# Designing a nanobody against a Knr4/Smi1-like domain

A lone glutamate on a strand, with greasy loop residues on one side and more acid on the other, gives this site its character. The target is a Knr4/Smi1-like domain-containing protein from Bacillales, and the binder is a nanobody. Structures and binding verdicts alike are computed predictions; nothing here is measured.

Target sequence: MKLKQLFQNKKVLFTGGVELSEVEKAEKELSVSFPEDYKELLIEYGAISVGSHEISALGVEGDLNVVELTKEEREFAPNNELQEYIVIQNLGIEGLLIVLDSEGNVYEYVNGKFKKIYKDFYSYLKMEICV

Starting nanobody: QVQLQESGGGLVQAGGSLRLSCAASGNIDSIYAMGWYRQAPGKEREFVAAIFWSGKTAYADSVKGRFTISRDNAKNTVYLQMNSLKPEDTAVYYCASDPNGYWGQGTQVTVSS

Here is the predicted structure of the unmutated complex.
Amino acid sequence: MKLKQLFQNKKVLFTGGVELSEVEKAEKELSVSFPEDYKELLIEYGAISVGSHEISALGVEGDLNVVELTKEEREFAPNNELQEYIVIQNLGIEGLLIVLDSEGNVYEYVNGKFKKIYKDFYSYLKMEICV
Amino acid sequence: QVQLQESGGGLVQAGGSLRLSCAASGNIDSIYAMGWYRQAPGKEREFVAAIFWSGKTAYADSVKGRFTISRDNAKNTVYLQMNSLKPEDTAVYYCASDPNGYWGQGTQVTVSS
């Protein structure tokens, strides 16, 4: 359980995890396979807050539901370019998003441009969120 | 060190309303987000609502549309407005900024049919 070790001695607000069946429903709804480390977050923690950072998940309604967030951002994105991605965080800085692909790559996305910043979600959490 | 104090619970008839308060004191600069959780007899503690540093909010499916979380930074207090209460909302309600750490004392909400 990599996330438990990562959150050790961190103040983490979490909303609570969901069952695997709910994760599978979300994958079907978004037509994207979720990376295993992100699924660990969804199952064990739900949406989280660490410092000023907020990561979207399942099992909640409102601003931090990852399916709702991803669908909303897909509607605005040009050329259907977000259809194979999930949006896990809206940083609130001129449309800057953090997105994942099915292979677990982590990107900054803004104005139709992707910048890969980490090769997996765990690294993103470790290096940017749980500093 | 942060201290959290819940208040505002009580007995209310179904369809009624209550407002819970969570007052924070001590090292409040270390608080970024605040959540409400509840525990009914014989059940595990469950998430109800949270307000985050950004002002974003999240709600459990069972309470969305009926409950509203808000924050008054001048009073270092987070509120949970609970409308259209149902007997299944009966529980001890807790506020927390870190549910793996320390909890508030809790406040009993009882909704009679």

Residues are numbered sequentially along each chain. The glutamate is target E54. Near it lie target L13 and F14, the lysines K10 and K11, and an acidic loop holding E61 and D63. In the starting design, binder K56 forms a salt bridge with target E54, F52 packs beside it, and the third binding loop (CDR3) lies along target K11 to F14. Each design below changes two binder residues of the working design, the best so far.

## 1. S54Q+S97L

What happens when S54 in CDR2 becomes a longer amide and S97 in CDR3 becomes greasy? Predicted binding is reduced, so the starting design remains the working design. S54 hydrogen-bonds to target E54 through both backbone and side chain; Q54 loses those bonds and only brushes target L91 and G92. L97 gains little beyond the slight contact S97 had near target L13. The added bulk seems to buy no useful packing, though the pair cannot be separated.

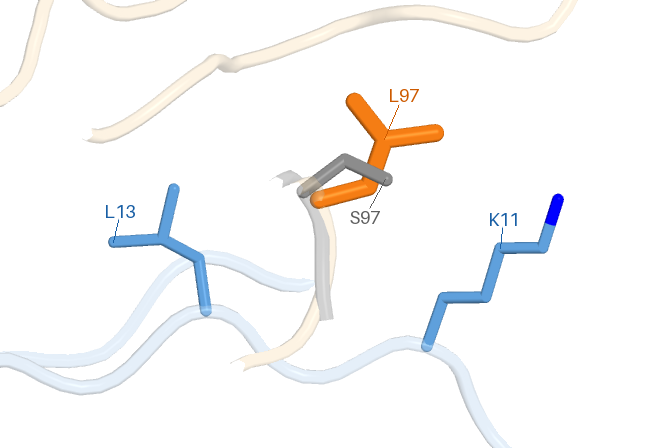
Close-up of S97L with target K11 and L13; the old side chain is gray, the new one orange and the target's residues blue. Here and below, any dashes link polar atoms that lie close in one sampled model; the discussion ignores those that don't recur across predictions.

## 2. S97W+N100W

Can two tryptophans in CDR3 make more of the target's greasy patch? Predicted binding is reduced, and the working design stays as it was. N100 packs on target F14, while W100 spreads over target F7, V12, F14 and Y45. W97, however, only grazes target L13. The contacts do not explain the result: position 100 gains packing, yet the design as a whole ranks lower.

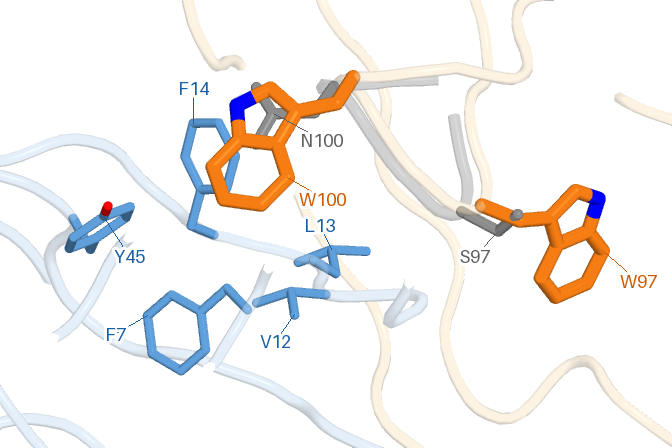
Close-up of N100W and S97W with target F7, V12, L13, F14 and Y45.

## 3. S30L+Y59W

What if S30 in CDR1 turns greasy and Y59 in CDR2 becomes a larger aromatic? Predicted binding is improved, and both mutations carry forward. S30 gives up its hydrogen bond to target K11, and L30 hardly touches that lysine. W59 keeps the backbone-to-backbone hydrogen bond with target E61 and adds packing on target E61 and G62. The wider aromatic surface is a likely source of the gain, but S30L is not tested alone.

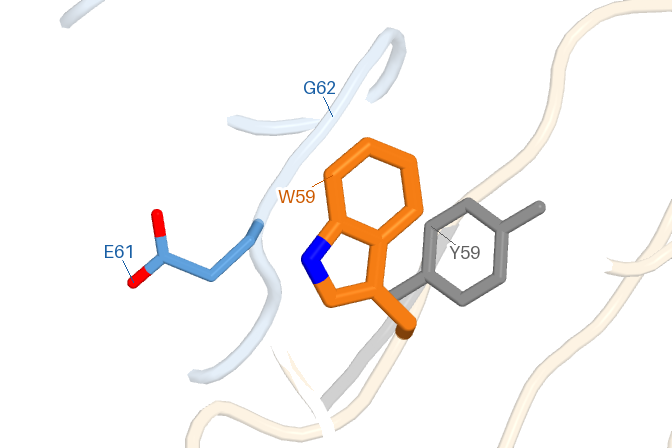
Close-up of Y59W with target E61 and G62.

## 4. F52W+D98S

Does a larger aromatic at CDR2 position 52 work alongside a neutral residue at CDR3 position 98? Predicted binding is greatly reduced, and the working design is kept. W52 gains a hydrogen bond to target S49 but loses F52's packing on target L13. S98 leaves target K11 for L13 and S49. Removing the acid costs a favorable charge pairing with the lysine, which may contribute. Nearby, Y32 loses target G51 and W53 loses its contacts with target S52 and E54.

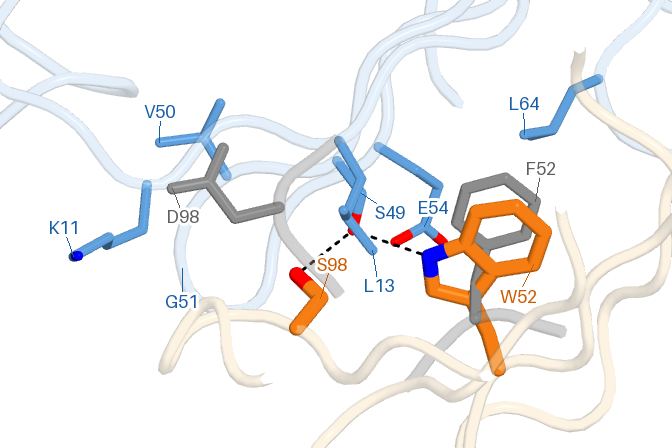
Close-up of F52W and D98S with target K11, L13, S49, V50, G51, E54 and L64.

## 5. K56E+D98Q

What if CDR2's lysine becomes an acid while D98 becomes a neutral amide? Predicted binding is greatly reduced; the working design does not change. K56 has a salt bridge with target E54 and packs on target D63, while D98 packs on target K11. The prediction no longer settles on a dependable placement, so no new contacts can be read. E56 would put negative charge near two target acids, a plausible source of repulsion.

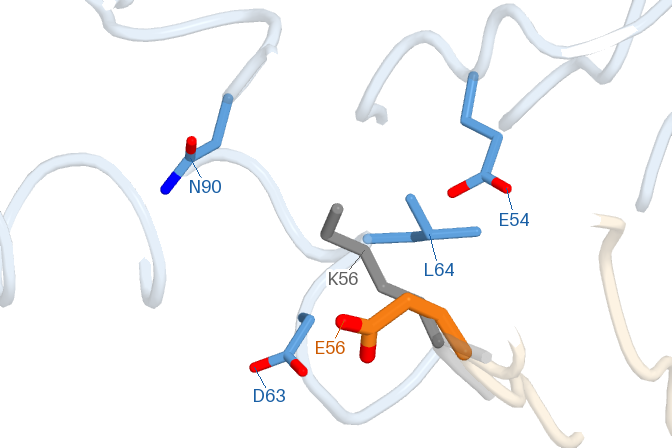
Close-up of K56E with target E54, D63, L64 and N90.

## 6. A58L+S97W

Can CDR2 fill more space at position 58 while CDR3 gains a tryptophan at 97? Predicted binding is greatly reduced, so neither mutation is kept. L58 holds A58's packing on target V60 and adds target L64; W97 packs on target K11. Elsewhere, F52 loses target L13, and the backbones of W53 and S54 lose their hydrogen bonds to target E54. The larger side chains may crowd the neighboring contacts.

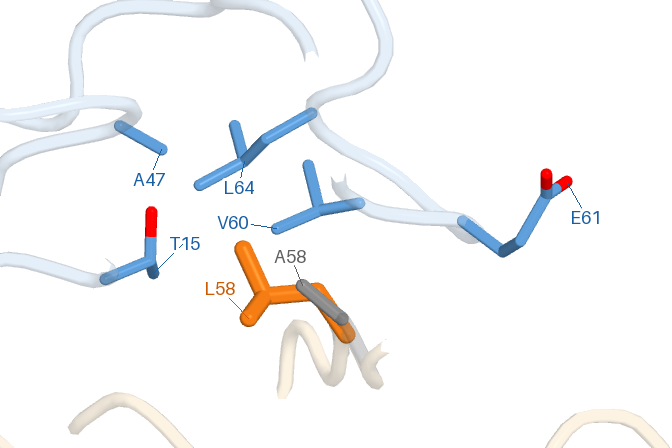
Close-up of A58L with target T15, A47, V60, E61 and L64.

## 7. S54T+A96D

What does a slightly larger hydroxyl residue at 54 do, paired with a new acid at CDR3 position 96? Predicted binding is reduced, and the working design stands. T54 keeps a hydrogen bond to target E54 and packs on it, but the backbone bonds from positions 53 and 54 disappear. D96, like A96, makes only slight contact with target L13. A charge beside that greasy residue is a poor match, which may matter here.

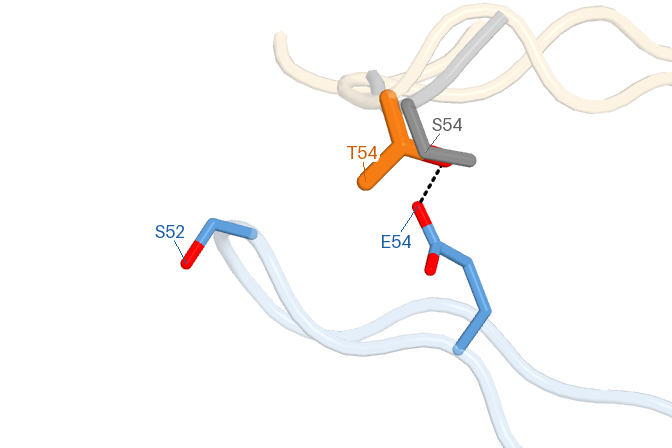
Close-up of S54T with target S52 and E54.

## 8. W59Y+P99D

How does the design respond when W59 returns to tyrosine and CDR3's P99 becomes an acid? Predicted binding is greatly reduced, and the working design keeps W59 and P99. Y59 retains the backbone pairing with target E61 but loses the packing on target E61 and G62. P99 packs on target F14; D99 merely grazes target K11. Swapping a nonpolar residue for a charged one probably suits that phenylalanine badly. F52 and N100 also lose packing on target L13 and F14.

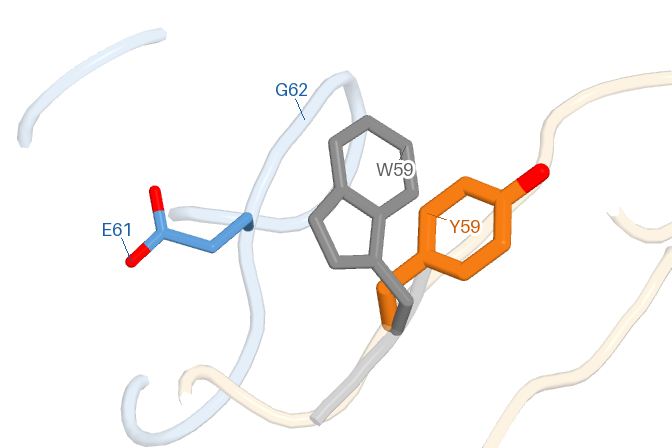
Close-up of W59Y with target E61 and G62.

## 9. W53R+W59Y

Can CDR2 trade W53 for a positive charge and W59 for tyrosine? Predicted binding is greatly reduced, leaving the working design in place. W53 packs on target S52 and its backbone bonds to target E54; W59 packs on target E61 and G62. The new design has no reliable placement, so the fate of these contacts is unknown. Both mutations remove broad aromatic surface, a possible cause.

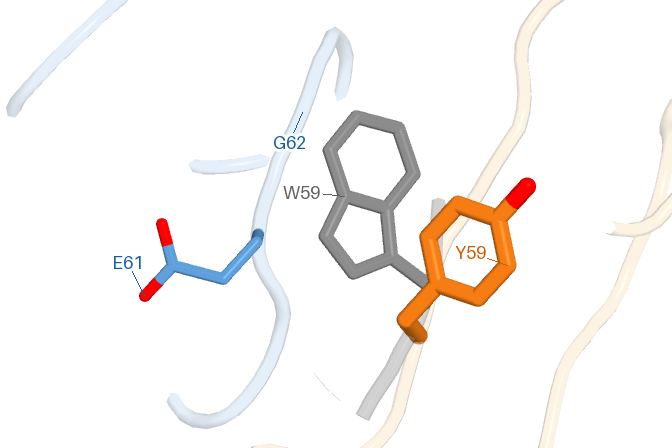
Close-up of W59Y with target E61 and G62.

## 10. Y32D+W59Y

What if CDR1's Y32 becomes an acid as W59 again becomes tyrosine? Predicted binding is greatly reduced, and the working design is retained. Y32 packs on target G51 and S52, whereas D32 only skims target K11. Y59 keeps its backbone pairing with target E61 but not W59's packing. Aspartate is too small to replace the tyrosine's aromatic surface, which fits the result.

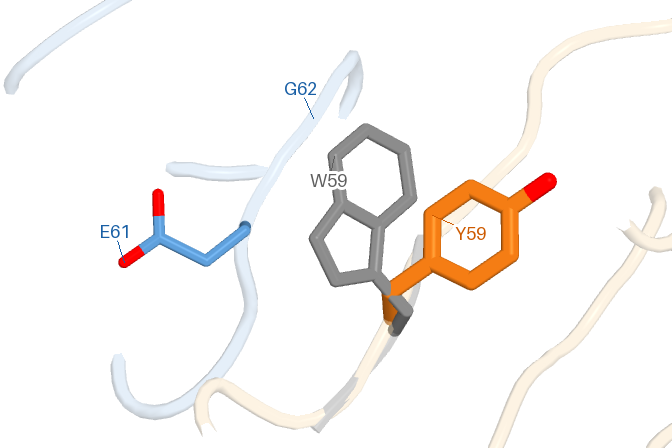
Close-up of W59Y with target E61 and G62.

## 11. G35R+N100H

Is there room for arginine at CDR1 position 35, with histidine at CDR3 position 100? Predicted binding is greatly reduced, and the working design carries on without them. G35 makes only slight contact with target L13, while N100 packs on target F14. No trustworthy placement emerges for the new design. Replacing glycine with a long, charged side chain may be too bulky here, but N100H could also contribute.

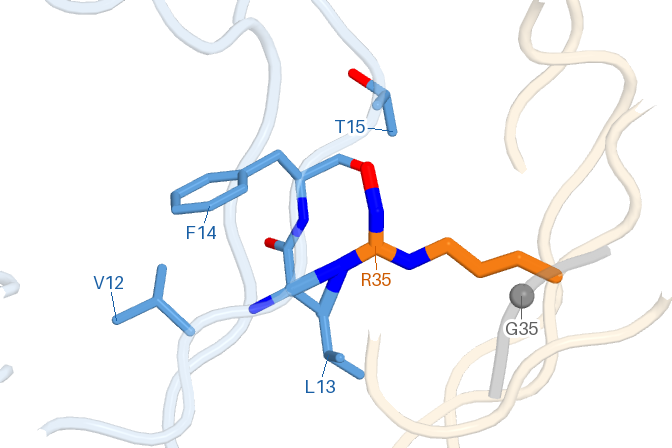
Close-up of G35R with target V12, L13, F14 and T15.

## 12. Y32A+F52E

What remains if CDR1 loses its tyrosine ring and CDR2 swaps F52 for an acid? Predicted binding is greatly reduced; the working design is unchanged. Y32 packs on target G51 and S52, and F52 on target L13, S49, E54 and L64. With these mutations the predicted position is too uncertain to interpret. An acid at 52 would trade greasy surface for charge close to target E54, an unfavorable exchange in principle.

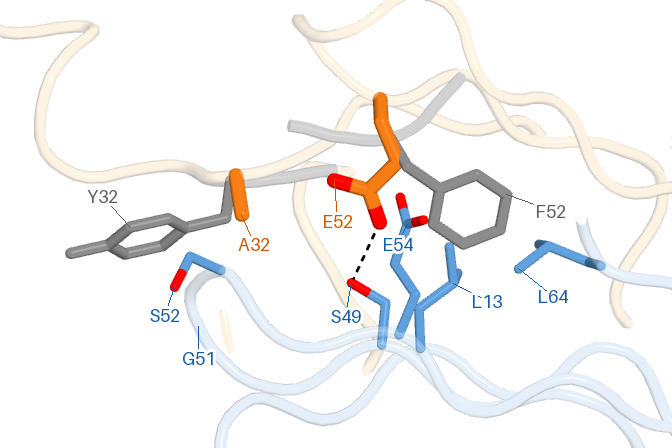
Close-up of F52E and Y32A with target L13, S49, G51, S52, E54 and L64.

## 13. Y32H+K56Y

Could a smaller ring at 32 and an aromatic at 56 serve instead? Predicted binding is greatly reduced, and Y32 and K56 stay in the working design. H32 still packs on target G51 but no longer on S52. Y56 packs on target D63 and L64 but cannot form K56's salt bridge with target E54. Losing that charge pairing is a plausible cost. The backbone bonds from W53 and S54 to target E54 vanish too, as does N100's packing on target F14.

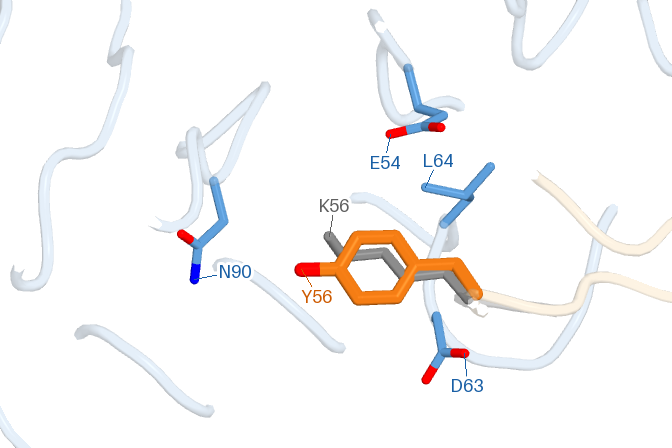
Close-up of K56Y with target E54, D63, L64 and N90.

## 14. W59Y+N100S

What if W59 becomes tyrosine while N100 shrinks to serine? Predicted binding is greatly reduced, so the working design holds. Y59 keeps the backbone pairing with target E61 without the tryptophan's packing. S100 leaves target F14 and only brushes target K10. Less side-chain surface at both positions may explain part of the drop.

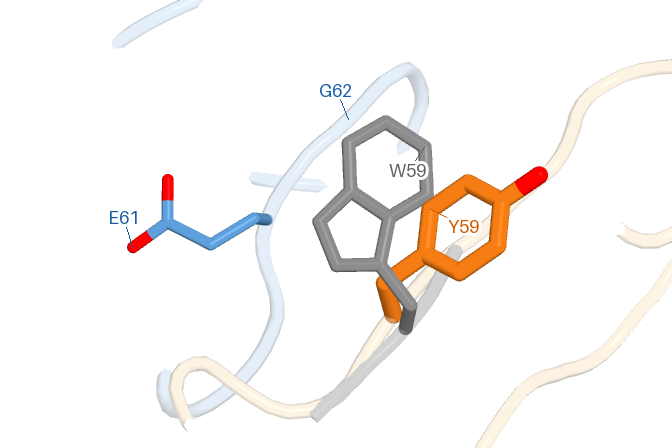
Close-up of W59Y with target E61 and G62.

## 15. S54P+N100R

How does CDR2 fare with proline at 54 while CDR3 gets a long, charged side chain at 100? Predicted binding is improved, and both mutations join the working design. P54 has no steady target contact, so S54's bonds to target E54 are gone. The side chain of R100 hydrogen-bonds to the backbones of target F7 and K10 and packs on target F7, V12 and F14. Its length and polarity probably help, although S54P is not isolated. D98's side chain also gains a hydrogen bond to the backbone of target V12.

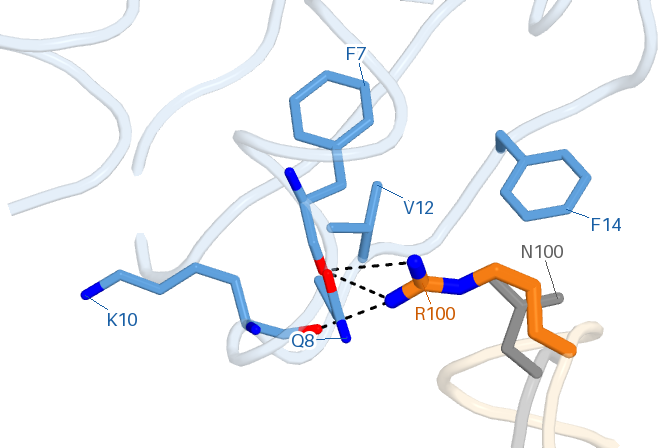
Close-up of N100R with target F7, Q8, K10, V12 and F14.

## 16. Y32F+D98N

Can the working design spare Y32's hydroxyl and D98's charge? Predicted binding is greatly reduced, and neither mutation is accepted. Y32 packs on target G51 and S52; D98 packs on target K11 and V12 and bonds to the V12 backbone. The new placement is too uncertain to show what replaces these contacts. Losing the negative charge near target K11 may hurt, but the effect of each mutation remains unresolved.

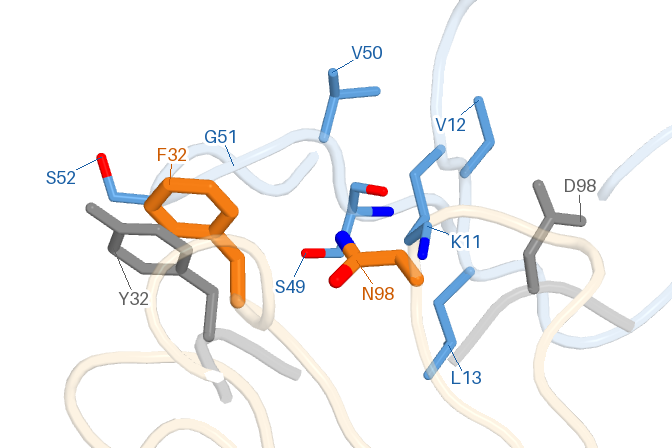
Close-up of D98N and Y32F, with the variant laid onto the earlier design's pose, beside target K11, V12, L13, S49, V50, G51 and S52.

## What this target wants from a binder

The best design overall carries S30L, Y59W, S54P and N100R.

Final sequence: QVQLQESGGGLVQAGGSLRLSCAASGNIDLIYAMGWYRQAPGKEREFVAAIFWPGKTAWADSVKGRFTISRDNAKNTVYLQMNSLKPEDTAVYYCASDPRGYWGQGTQVTVSS

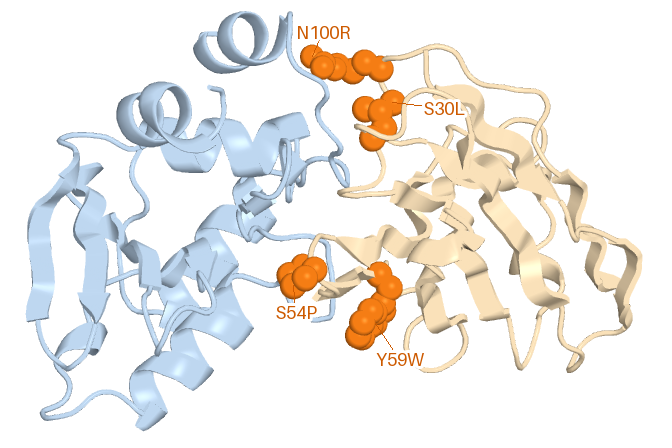
The whole final complex, with the target pale blue, the binder pale orange and the side chains that differ from the start shown as orange spheres.

The predictions favor broad aromatic surface at position 59, against target E61 and G62. Tryptophan arrives with a gain, and every return to tyrosine accompanies a large loss, though always with a partner mutation. At 32, tyrosine against target G51 and S52 outranks every replacement tried, again only in pairs. Phenylalanine at 52 also looks worth keeping beside target L13 and L64.

Charge needs matching. Lysine at 56 suits target E54 and D63, and aspartate at 98 suits target K11; designs that replace either fare much worse. At 100, a long side chain that can both pack and hydrogen-bond looks best: arginine appears in an improved design, while tryptophan's larger contact area does not bring a gain.

The predictions advise against bulk at 35, 58 and 97, and acids at 96 and 99, but each warning comes from paired mutations. Position 54 is more open: proline is tolerated alongside R100 despite losing the bonds to target E54. More contact alone is a poor guide; size and charge must suit the spot.